# Fitting a nanobody to a bacterial phosphatase

A protein surface that mixes charged, polar and greasy side chains poses an awkward problem: a binder has to cover the hydrocarbon without stranding polar groups away from water. The target here, a putative phosphohistidine phosphatase from bacteria, offered such a surface to a 122-residue nanobody. All structures and binding outcomes described here were predicted by a model, not measured.

Target sequence: MPASDSVDLFLFRHGIAAERDHGQDHPDRPLTLRGVQRTLAVANRLRALGYRADQILCSPYRRAAETADLAVQAGLASQARIESTLAPGRDPRPLLRSLHGRCLLVGHEPDLSALAAALIGAAPGSLRLRKAGFCHLRWDALLDDPFGHAELQALLKPRLLIPCSD

Starting nanobody: EVQLVESGGGVVQPGGSLRLSCAASGFTLSSYNMYWYRQAAGIERELIASILSDGITKYADSVKGRFTISRDNSENTMYLQMNSLRAEDTGLYYCVKGAYDGVSLTFGPPVWGQGTLVTVSS

Folding the sequences together gives this model.
Amino acid sequence: MPASDSVDLFLFRHGIAAERDHGQDHPDRPLTLRGVQRTLAVANRLRALGYRADQILCSPYRRAAETADLAVQAGLASQARIESTLAPGRDPRPLLRSLHGRCLLVGHEPDLSALAAALIGAAPGSLRLRKAGFCHLRWDALLDDPFGHAELQALLKPRLLIPCSD
Amino acid sequence: EVQLVESGGGVVQPGGSLRLSCAASGFTLSSYNMYWYRQAAGIERELIASILSDGITKYADSVKGRFTISRDNSENTMYLQMNSLRAEDTGLYYCVKGAYDGVSLTFGPPVWGQGTLVTVSS
Repeated sequence: MPASDSVDLFLFRHGIAAERDHGQDHPDRPLTLRGVQRTLAVANRLRALGYRADQILCSPYRRAAETADLAVQAGLASQARIESTLAPGRDPRPLLRSLHGRCLLVGHEPDLSALAAALIGAAPGSLRLRKAGFCHLRWDALLDDPFGHAELQALLKPRLLIPCSD
Repeated sequence: EVQLVESGGGVVQPGGSLRLSCAASGFTLSSYNMYWYRQAAGIERELIASILSDGITKYADSVKGRFTISRDNSENTMYLQMNSLRAEDTGLYYCVKGAYDGVSLTFGPPVWGQGTLVTVSS
């Protein structure tokens, strides 16, 4: 089989996490139960819509790793890997220049939406991901630098993907 | 080899109680987030309870106050105590090992048990 001629990048913001303890944004804050349930429901819906990734990379923060674990439980990919450049405030741009195939990134706002905006050449702040929100971007695999050259395929809020419960 | 074996299901009248067991082998149960799912006929699986590796427990609203998840690390076994059972609790109950252990750089896939049947008949 010839190699894919496109890169498909999926951005998945971590689900709803426990509130900060004494105002601290601690890396070990887990998902809440509602966060687990909504994140799993979104991931199952994405799978039912046909989304698949060859790899999942996630921030080392607990809420992001737990979100990636739920994405694996839903079958979006067979495994996930910790990627330190997805931690809040770190720079994943070199990673993106080396991607091929279909890749799901699990990370944080505002970093994910800033990355998406830069990839499609949009002004900062043009896009926003909700918790457990999803964005699909695509670019030509032959490009040396995808920034400014990606096409936005989807930007999906959880309430567009899963039914509202009572 | 990683395995999960559920047991303790059966037939019970409304208002009754059951205790489900999930015996784990091939891994240390307390190192992972562990989950109970249930599935009624014709319905998608429902996550009903979890016990995180640090011992935090969480419950779906449909079972909160009636069900208690616990584990015994010396037996490498997770439990679901189900009290005040209702007809809508009928279904196949699965235990699930989450893949993330807090230390591994690569994780997946999760492991599912085969399930144990709970029937609440009026």

Numbering runs sequentially along each chain, not by an antibody scheme, and every mutation belongs to the binder.

At the start, the binder's third binding loop, CDR3, set Phe107 against target Cys58, Ala65, Ala68, Asp69, Ala80 and Ile82, while the backbones of its Ala99 and Tyr100 hydrogen-bonded to target Asp69. In CDR2, Asp54 formed a salt bridge with target Arg62. Framework Tyr37 hydrogen-bonded to target Gln73.

## CDR3 and CDR2

The first variant combined Gly98Asn and Thr106Arg, and was predicted to bind far more loosely than the start. Binder Gly98 had grazed target Asp69 and Gln73, while Thr106 had rested on target Gln79. The variant had no reliable pose, so neither mutation could be singled out.

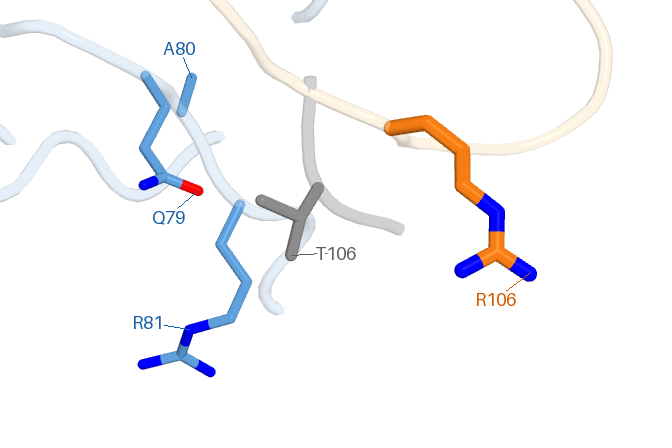
Thr106Arg overlaid on the earlier pose, with the old side chain in gray, the new in orange and target Gln79, Ala80 and Arg81 in blue. The close-ups each come from a single predicted structure, whose polar contacts are dashed; a bond that most other predictions lack is treated as absent in the text.

With Asp54Glu, Ile56Glu and Lys58Leu, the modelled binder held the target far more tightly, and all three were carried forward. Binder Glu54 kept the salt bridge to target Arg62, and position 56 had no lasting contact before or after. Binder Lys58 had hydrogen-bonded to the backbone of target Leu31 and touched Thr32 and Leu33; leucine instead lay against target Leu33 and Val36. Hydrocarbon plausibly suited that greasy patch, though its share of the gain was not isolated.

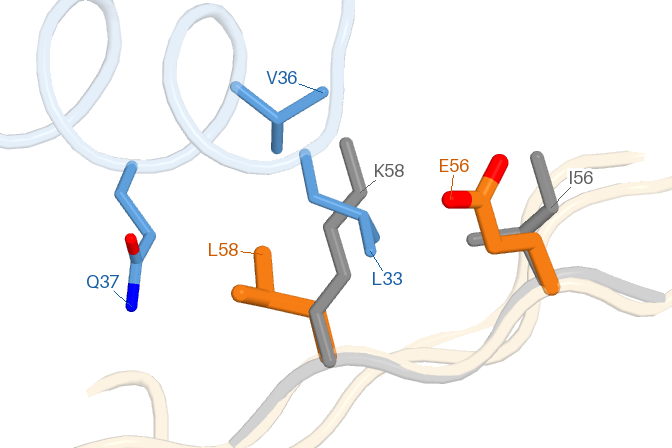
Lys58Leu and Ile56Glu near target Leu33, Val36 and Gln37, with the old binder overlaid on the new pose.

## The patch between helix and strand

Versus the best design so far, Tyr35Leu, Leu105Phe and Phe107Val together were predicted to bind far worse. The pose shifted: binder Phe105 took over the patch that Phe107 had filled, and Val107 found no stable partner. Binder Leu35 still reached target Gln73 but not Leu70, and binder Tyr37 lost its hydrogen bond. Supplying the ring from another position may have pulled the interface out of register.

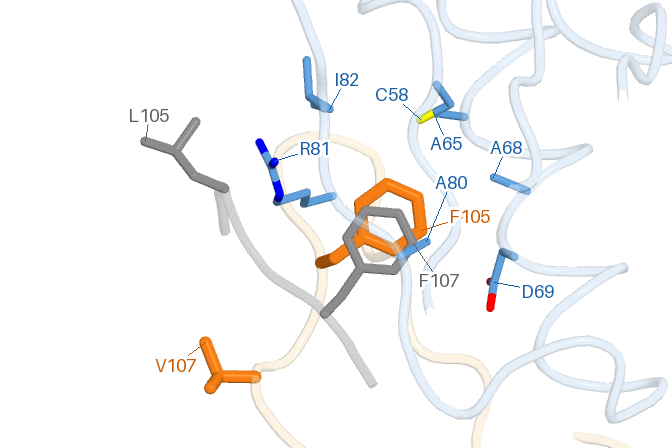
Leu105Phe and Phe107Val by target Cys58, Ala65, Ala68, Asp69 and Ile82, with the old binder overlaid on the new pose.

For the Leu105Lys variant, computed affinity fell. The lysine formed a salt bridge with target Asp28, but gave up leucine's packing and backbone hydrogen bond with target Ile82. Binder Phe107 gained contact with target Arg81 while losing its backbone bond to Ala80. In this setting, the new charge pair apparently did not repay the loosened hold on the strand.

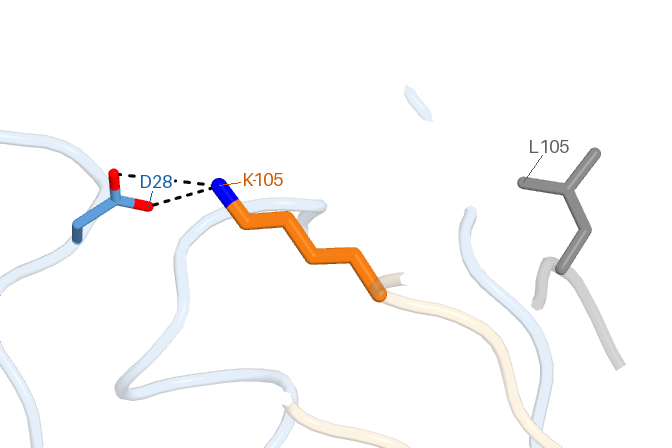
Leu105Lys and target Asp28, with the old binder overlaid on the new pose.

## Around target Gln73

Once Leu52Ser and Pro110Ala were made, the binder was expected to grip more tightly, and this became the best design so far. Binder position 52 made no persistent contact in either form. Proline had touched target Val72 and Gln73, whereas alanine kept only Gln73, which binder Val96 now also reached. Removing the rigid ring may have let the base of CDR3 settle differently.

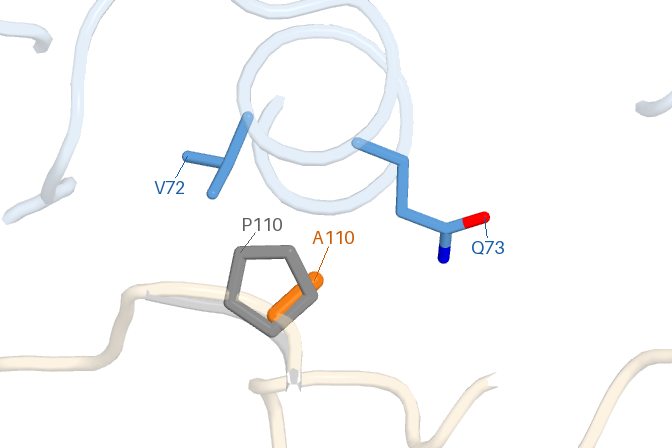
Pro110Ala beside target Val72 and Gln73.

When Gly98Leu was made, predicted binding was much poorer. Leucine pressed against target Asp69, which glycine had only brushed, but binder Tyr35 and Val96 lost target Gln73, and binder Glu54 lost its salt bridge. A bulky side chain here probably acted as a wedge.

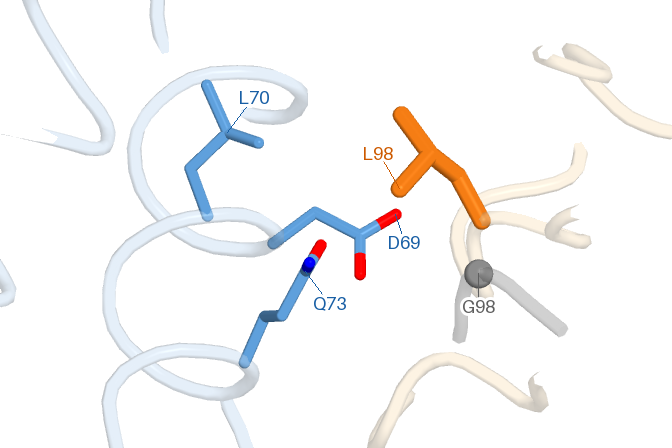
Gly98Leu beside target Asp69, Leu70 and Gln73.

The variant with Tyr35Ser, Leu58Ile and Pro109Ser came out far looser in the prediction. Beforehand, the tyrosine had leaned on target Gln73, the leucine on target Leu33, and the proline lightly on target Val72 and Ser78. Losing the aromatic ring was one possible cause, but no dependable pose emerged to show it.

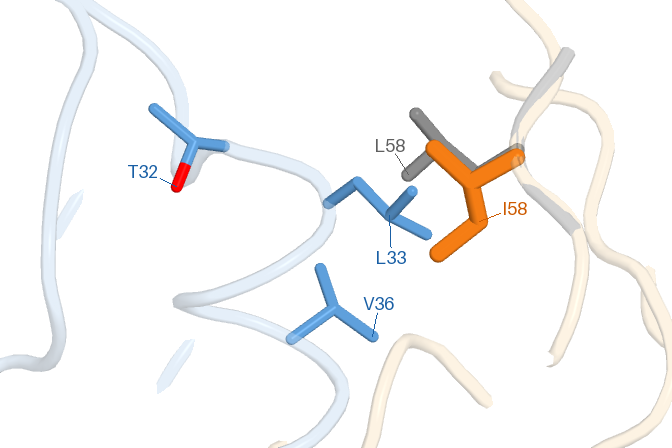
Leu58Ile overlaid on the earlier pose, near target Thr32, Leu33 and Val36.

## The acidic face of the helix

With Asn33Asp, the modelled binder appeared to hold about as tightly, and the mutation was not kept. Asparagine had only skimmed target Glu66; aspartate put a negative charge near target Glu66 and Asp69. Like charges repel, so the contacts did not explain this tolerance.

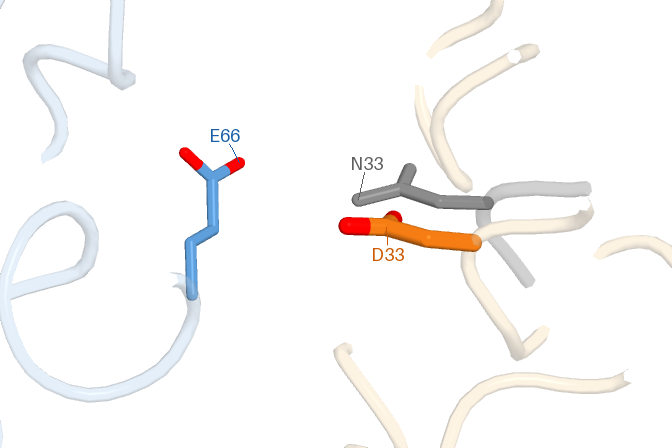
Asn33Asp beside target Glu66.

Against the best design so far, Leu58Trp, Ala99Glu and Phe107Asp were computed to bind far worse, with no trustworthy pose. Aspartate replaced the ring that had filled a largely nonpolar patch, glutamate added an acid where the backbone had bonded to target Asp69, and tryptophan added bulk by target Leu33. Any of these could have hurt.

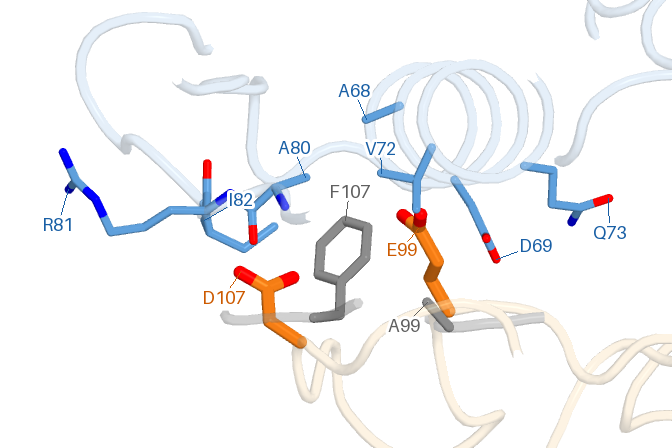
Phe107Asp and Ala99Glu overlaid on the earlier pose, near target Ala68, Asp69, Val72, Ala80 and Ile82.

For the variant carrying Asn33Arg, Tyr35His and Gly98Arg, predicted affinity fell steeply. The original residues had faced target Glu66, Asp69 and Gln73, so arginines might seem complementary, yet the binder could not be placed with confidence. Crowding at binder position 98 may have outweighed any attraction.

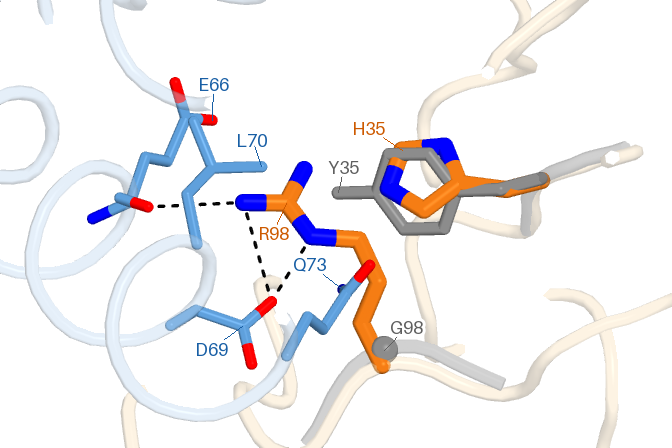
Gly98Arg and Tyr35His near target Glu66, Asp69, Leu70 and Gln73.

Once Tyr35Arg was made alone, the expected grip was looser. Arginine preserved tyrosine's packing against target Gln73, hydrogen-bonded to it and formed a salt bridge with target Asp69. These gains did not account for the result; perhaps stripping water from the charged group cost more than they returned.

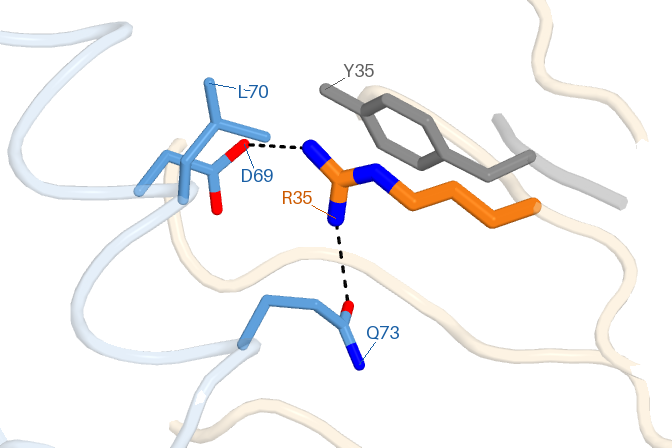
Tyr35Arg beside target Asp69, Leu70 and Gln73.

## Along CDR3

When Tyr100Arg, Thr106Trp and Gly108Leu were combined, binding was predicted to be far poorer, and no convincing pose remained. Binder Tyr100 had covered target Ala65 and Asp69, while the other two positions had lightly touched the stretch around target Gln79. Lost aromatic packing and added bulk were both plausible causes.

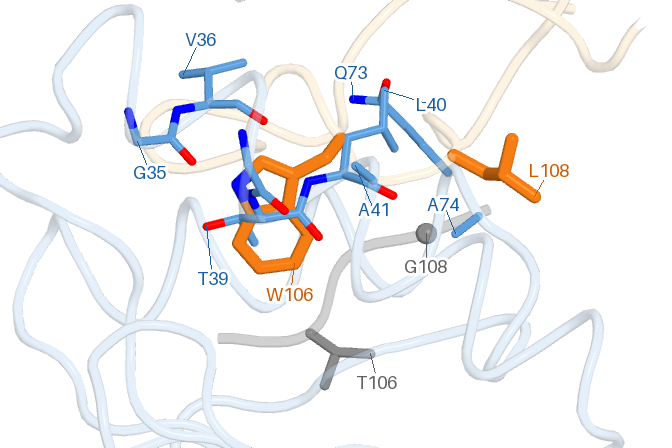
Thr106Trp and Gly108Leu overlaid on the earlier pose, with target residues including Val36, Leu40 and Gln73.

Pairing Gly98His with Leu105Phe gave a far looser binder in the model. Phenylalanine kept leucine's packing and backbone bond with target Ile82. Histidine settled against target Gln73, while binder Tyr35 and Val96 lost that contact and binder Glu54 lost its salt bridge. Gly98Leu had caused the same losses, which pointed to position 98 as the likelier problem.

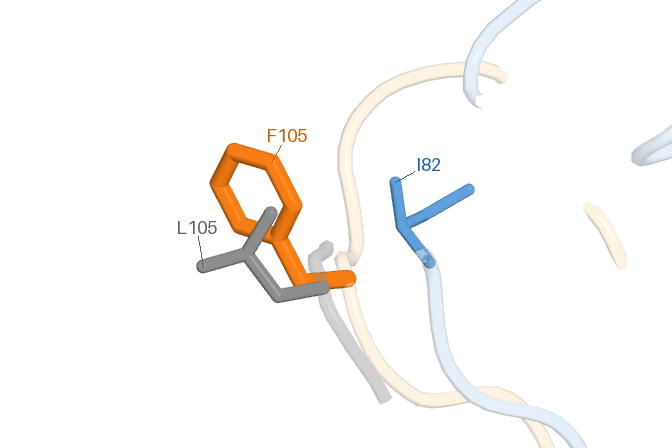
Leu105Phe beside target Ile82.

## The CDR2 side and the base of CDR3

With Glu54Gln and Ala110Gly, the binder was predicted to hold far less tightly. Glutamine reduced the salt bridge with target Arg62 to a hydrogen bond, and glycine lost alanine's contact with target Gln73. Weaker electrostatics and a floppier loop could each have contributed.

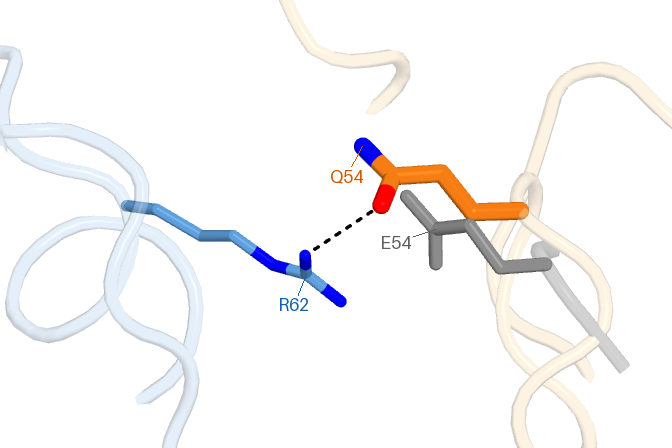
Glu54Gln beside target Arg62.

Versus the best design so far, Tyr59Ala bound about equally well in the prediction and was not carried forward. Tyrosine had just brushed target Leu33, and alanine just brushed target Gln37, suggesting that this ring did little for the interface.

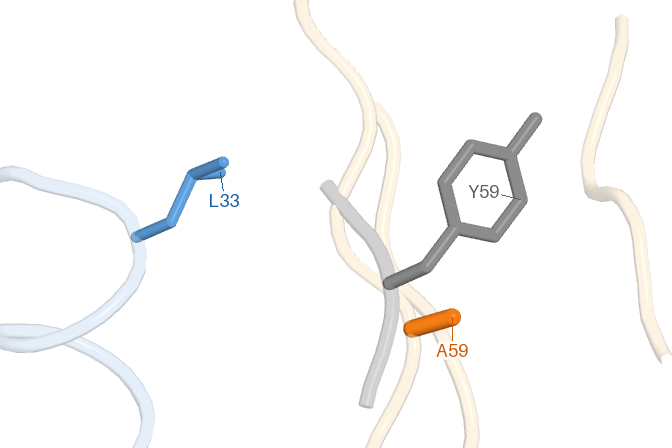
Tyr59Ala near target Leu33.

## CDR3 by target Ile82 and Val72

For Leu105Lys, now made in a binder carrying Ser52 and Ala110, computed affinity rose, and the mutation was kept. Leucine's packing and backbone bond with target Ile82 gave way to a glancing touch, so the contacts offered no clear reason for the gain. The same mutation had lost earlier, which suggested that its effect depended on the surrounding sequence.

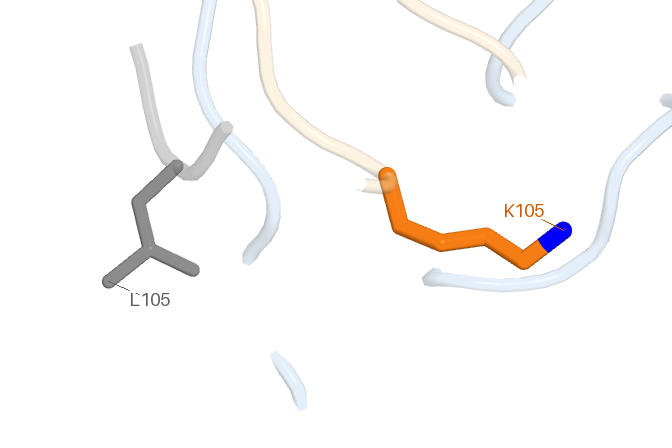
Leu105Lys with the old binder overlaid on the new pose and no target residue close enough to draw.

Once Ala110Pro restored the original proline, the modelled grip loosened. Alanine had by now been only lightly touching target Val72 and Gln73. Proline packed against that valine and binder Leu58 gained target Val36, but binder Val96 lost target Gln73. This single change supported the idea that alanine helped by letting nearby residues fit.

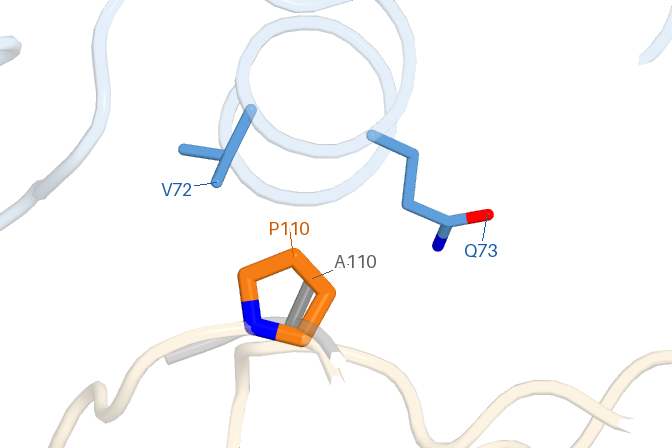
Ala110Pro beside target Val72 and Gln73.

When Tyr35Phe and Ala110Glu were made, expected binding was much poorer. Phenylalanine still rested on target Gln73. Glutamate lay against target Val72 and Gln73 but brought its charge close to Asp69, and binder Val96 and Ala99 lost packing, although binder Lys105 gained a salt bridge to target Asp28. Repulsion was a reasonable suspect, but the missing tyrosine hydroxyl could also have mattered.

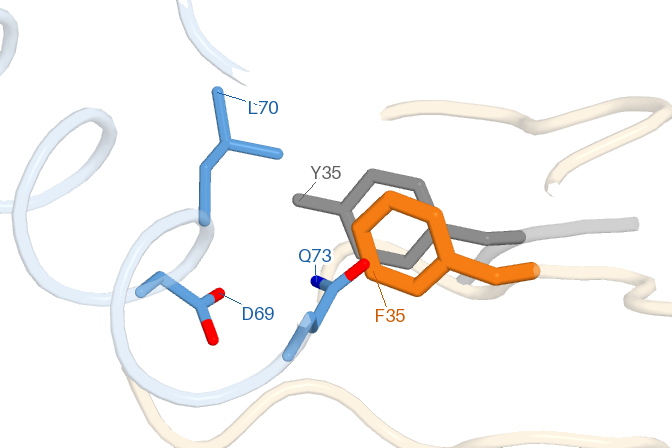
Tyr35Phe beside target Asp69, Leu70 and Gln73.

## The whole interface

The best design overall carried Leu52Ser, Asp54Glu, Ile56Glu, Lys58Leu, Leu105Lys and Pro110Ala. It was predicted to bind far better than the start, with a confidently modelled interface.

Final nanobody: EVQLVESGGGVVQPGGSLRLSCAASGFTLSSYNMYWYRQAAGIERELIASISSEGETLYADSVKGRFTISRDNSENTMYLQMNSLRAEDTGLYYCVKGAYDGVSKTFGPAVWGQGTLVTVSS

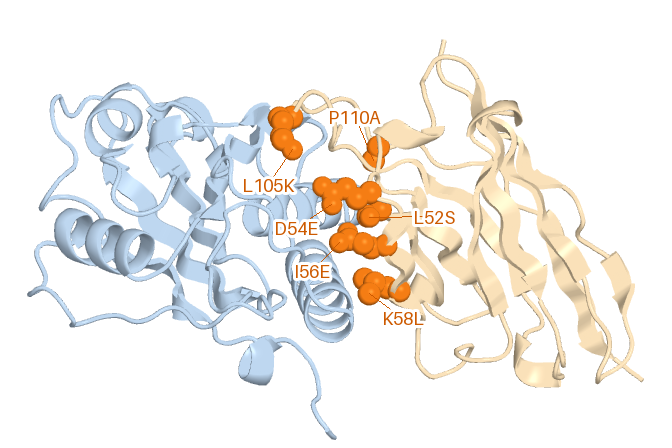
The final complex, with the target in pale blue, the binder in pale orange and the mutated side chains as orange spheres.

At the centre, the predictions favored aromatic rings: binder Phe107 on the patch around target Cys58, Ala68 and Ile82, and binder Tyr100 over target Ala65 and Asp69. That aspartate was served by backbone hydrogen bonds from binder Ala99 and Tyr100. Variants lacking either ring fared far worse, though always with other mutations present. Around target Gln73, the favored binder residues were Tyr35, Tyr37 and Val96, with glycine at 98 and alanine at 110 apparently leaving them room.

On the CDR2 side, the predictions favored acids facing target Arg62, which formed salt bridges with binder Glu54 and Glu56 in the final model, and a leucine at binder position 58 against target Leu33. Binder positions 33 and 59 each tolerated a substitution, while lysine at 105 helped only after Ser52 and Ala110 were in place.

The predictions disfavored every variant that added a side chain at binder position 98 or replaced Tyr35, along with combinations that put acids at 99, 107 or 110 or removed the charge at 54. A new salt bridge was no guarantee of improvement: the modelled target seemed to care more about keeping the fit around its central helix.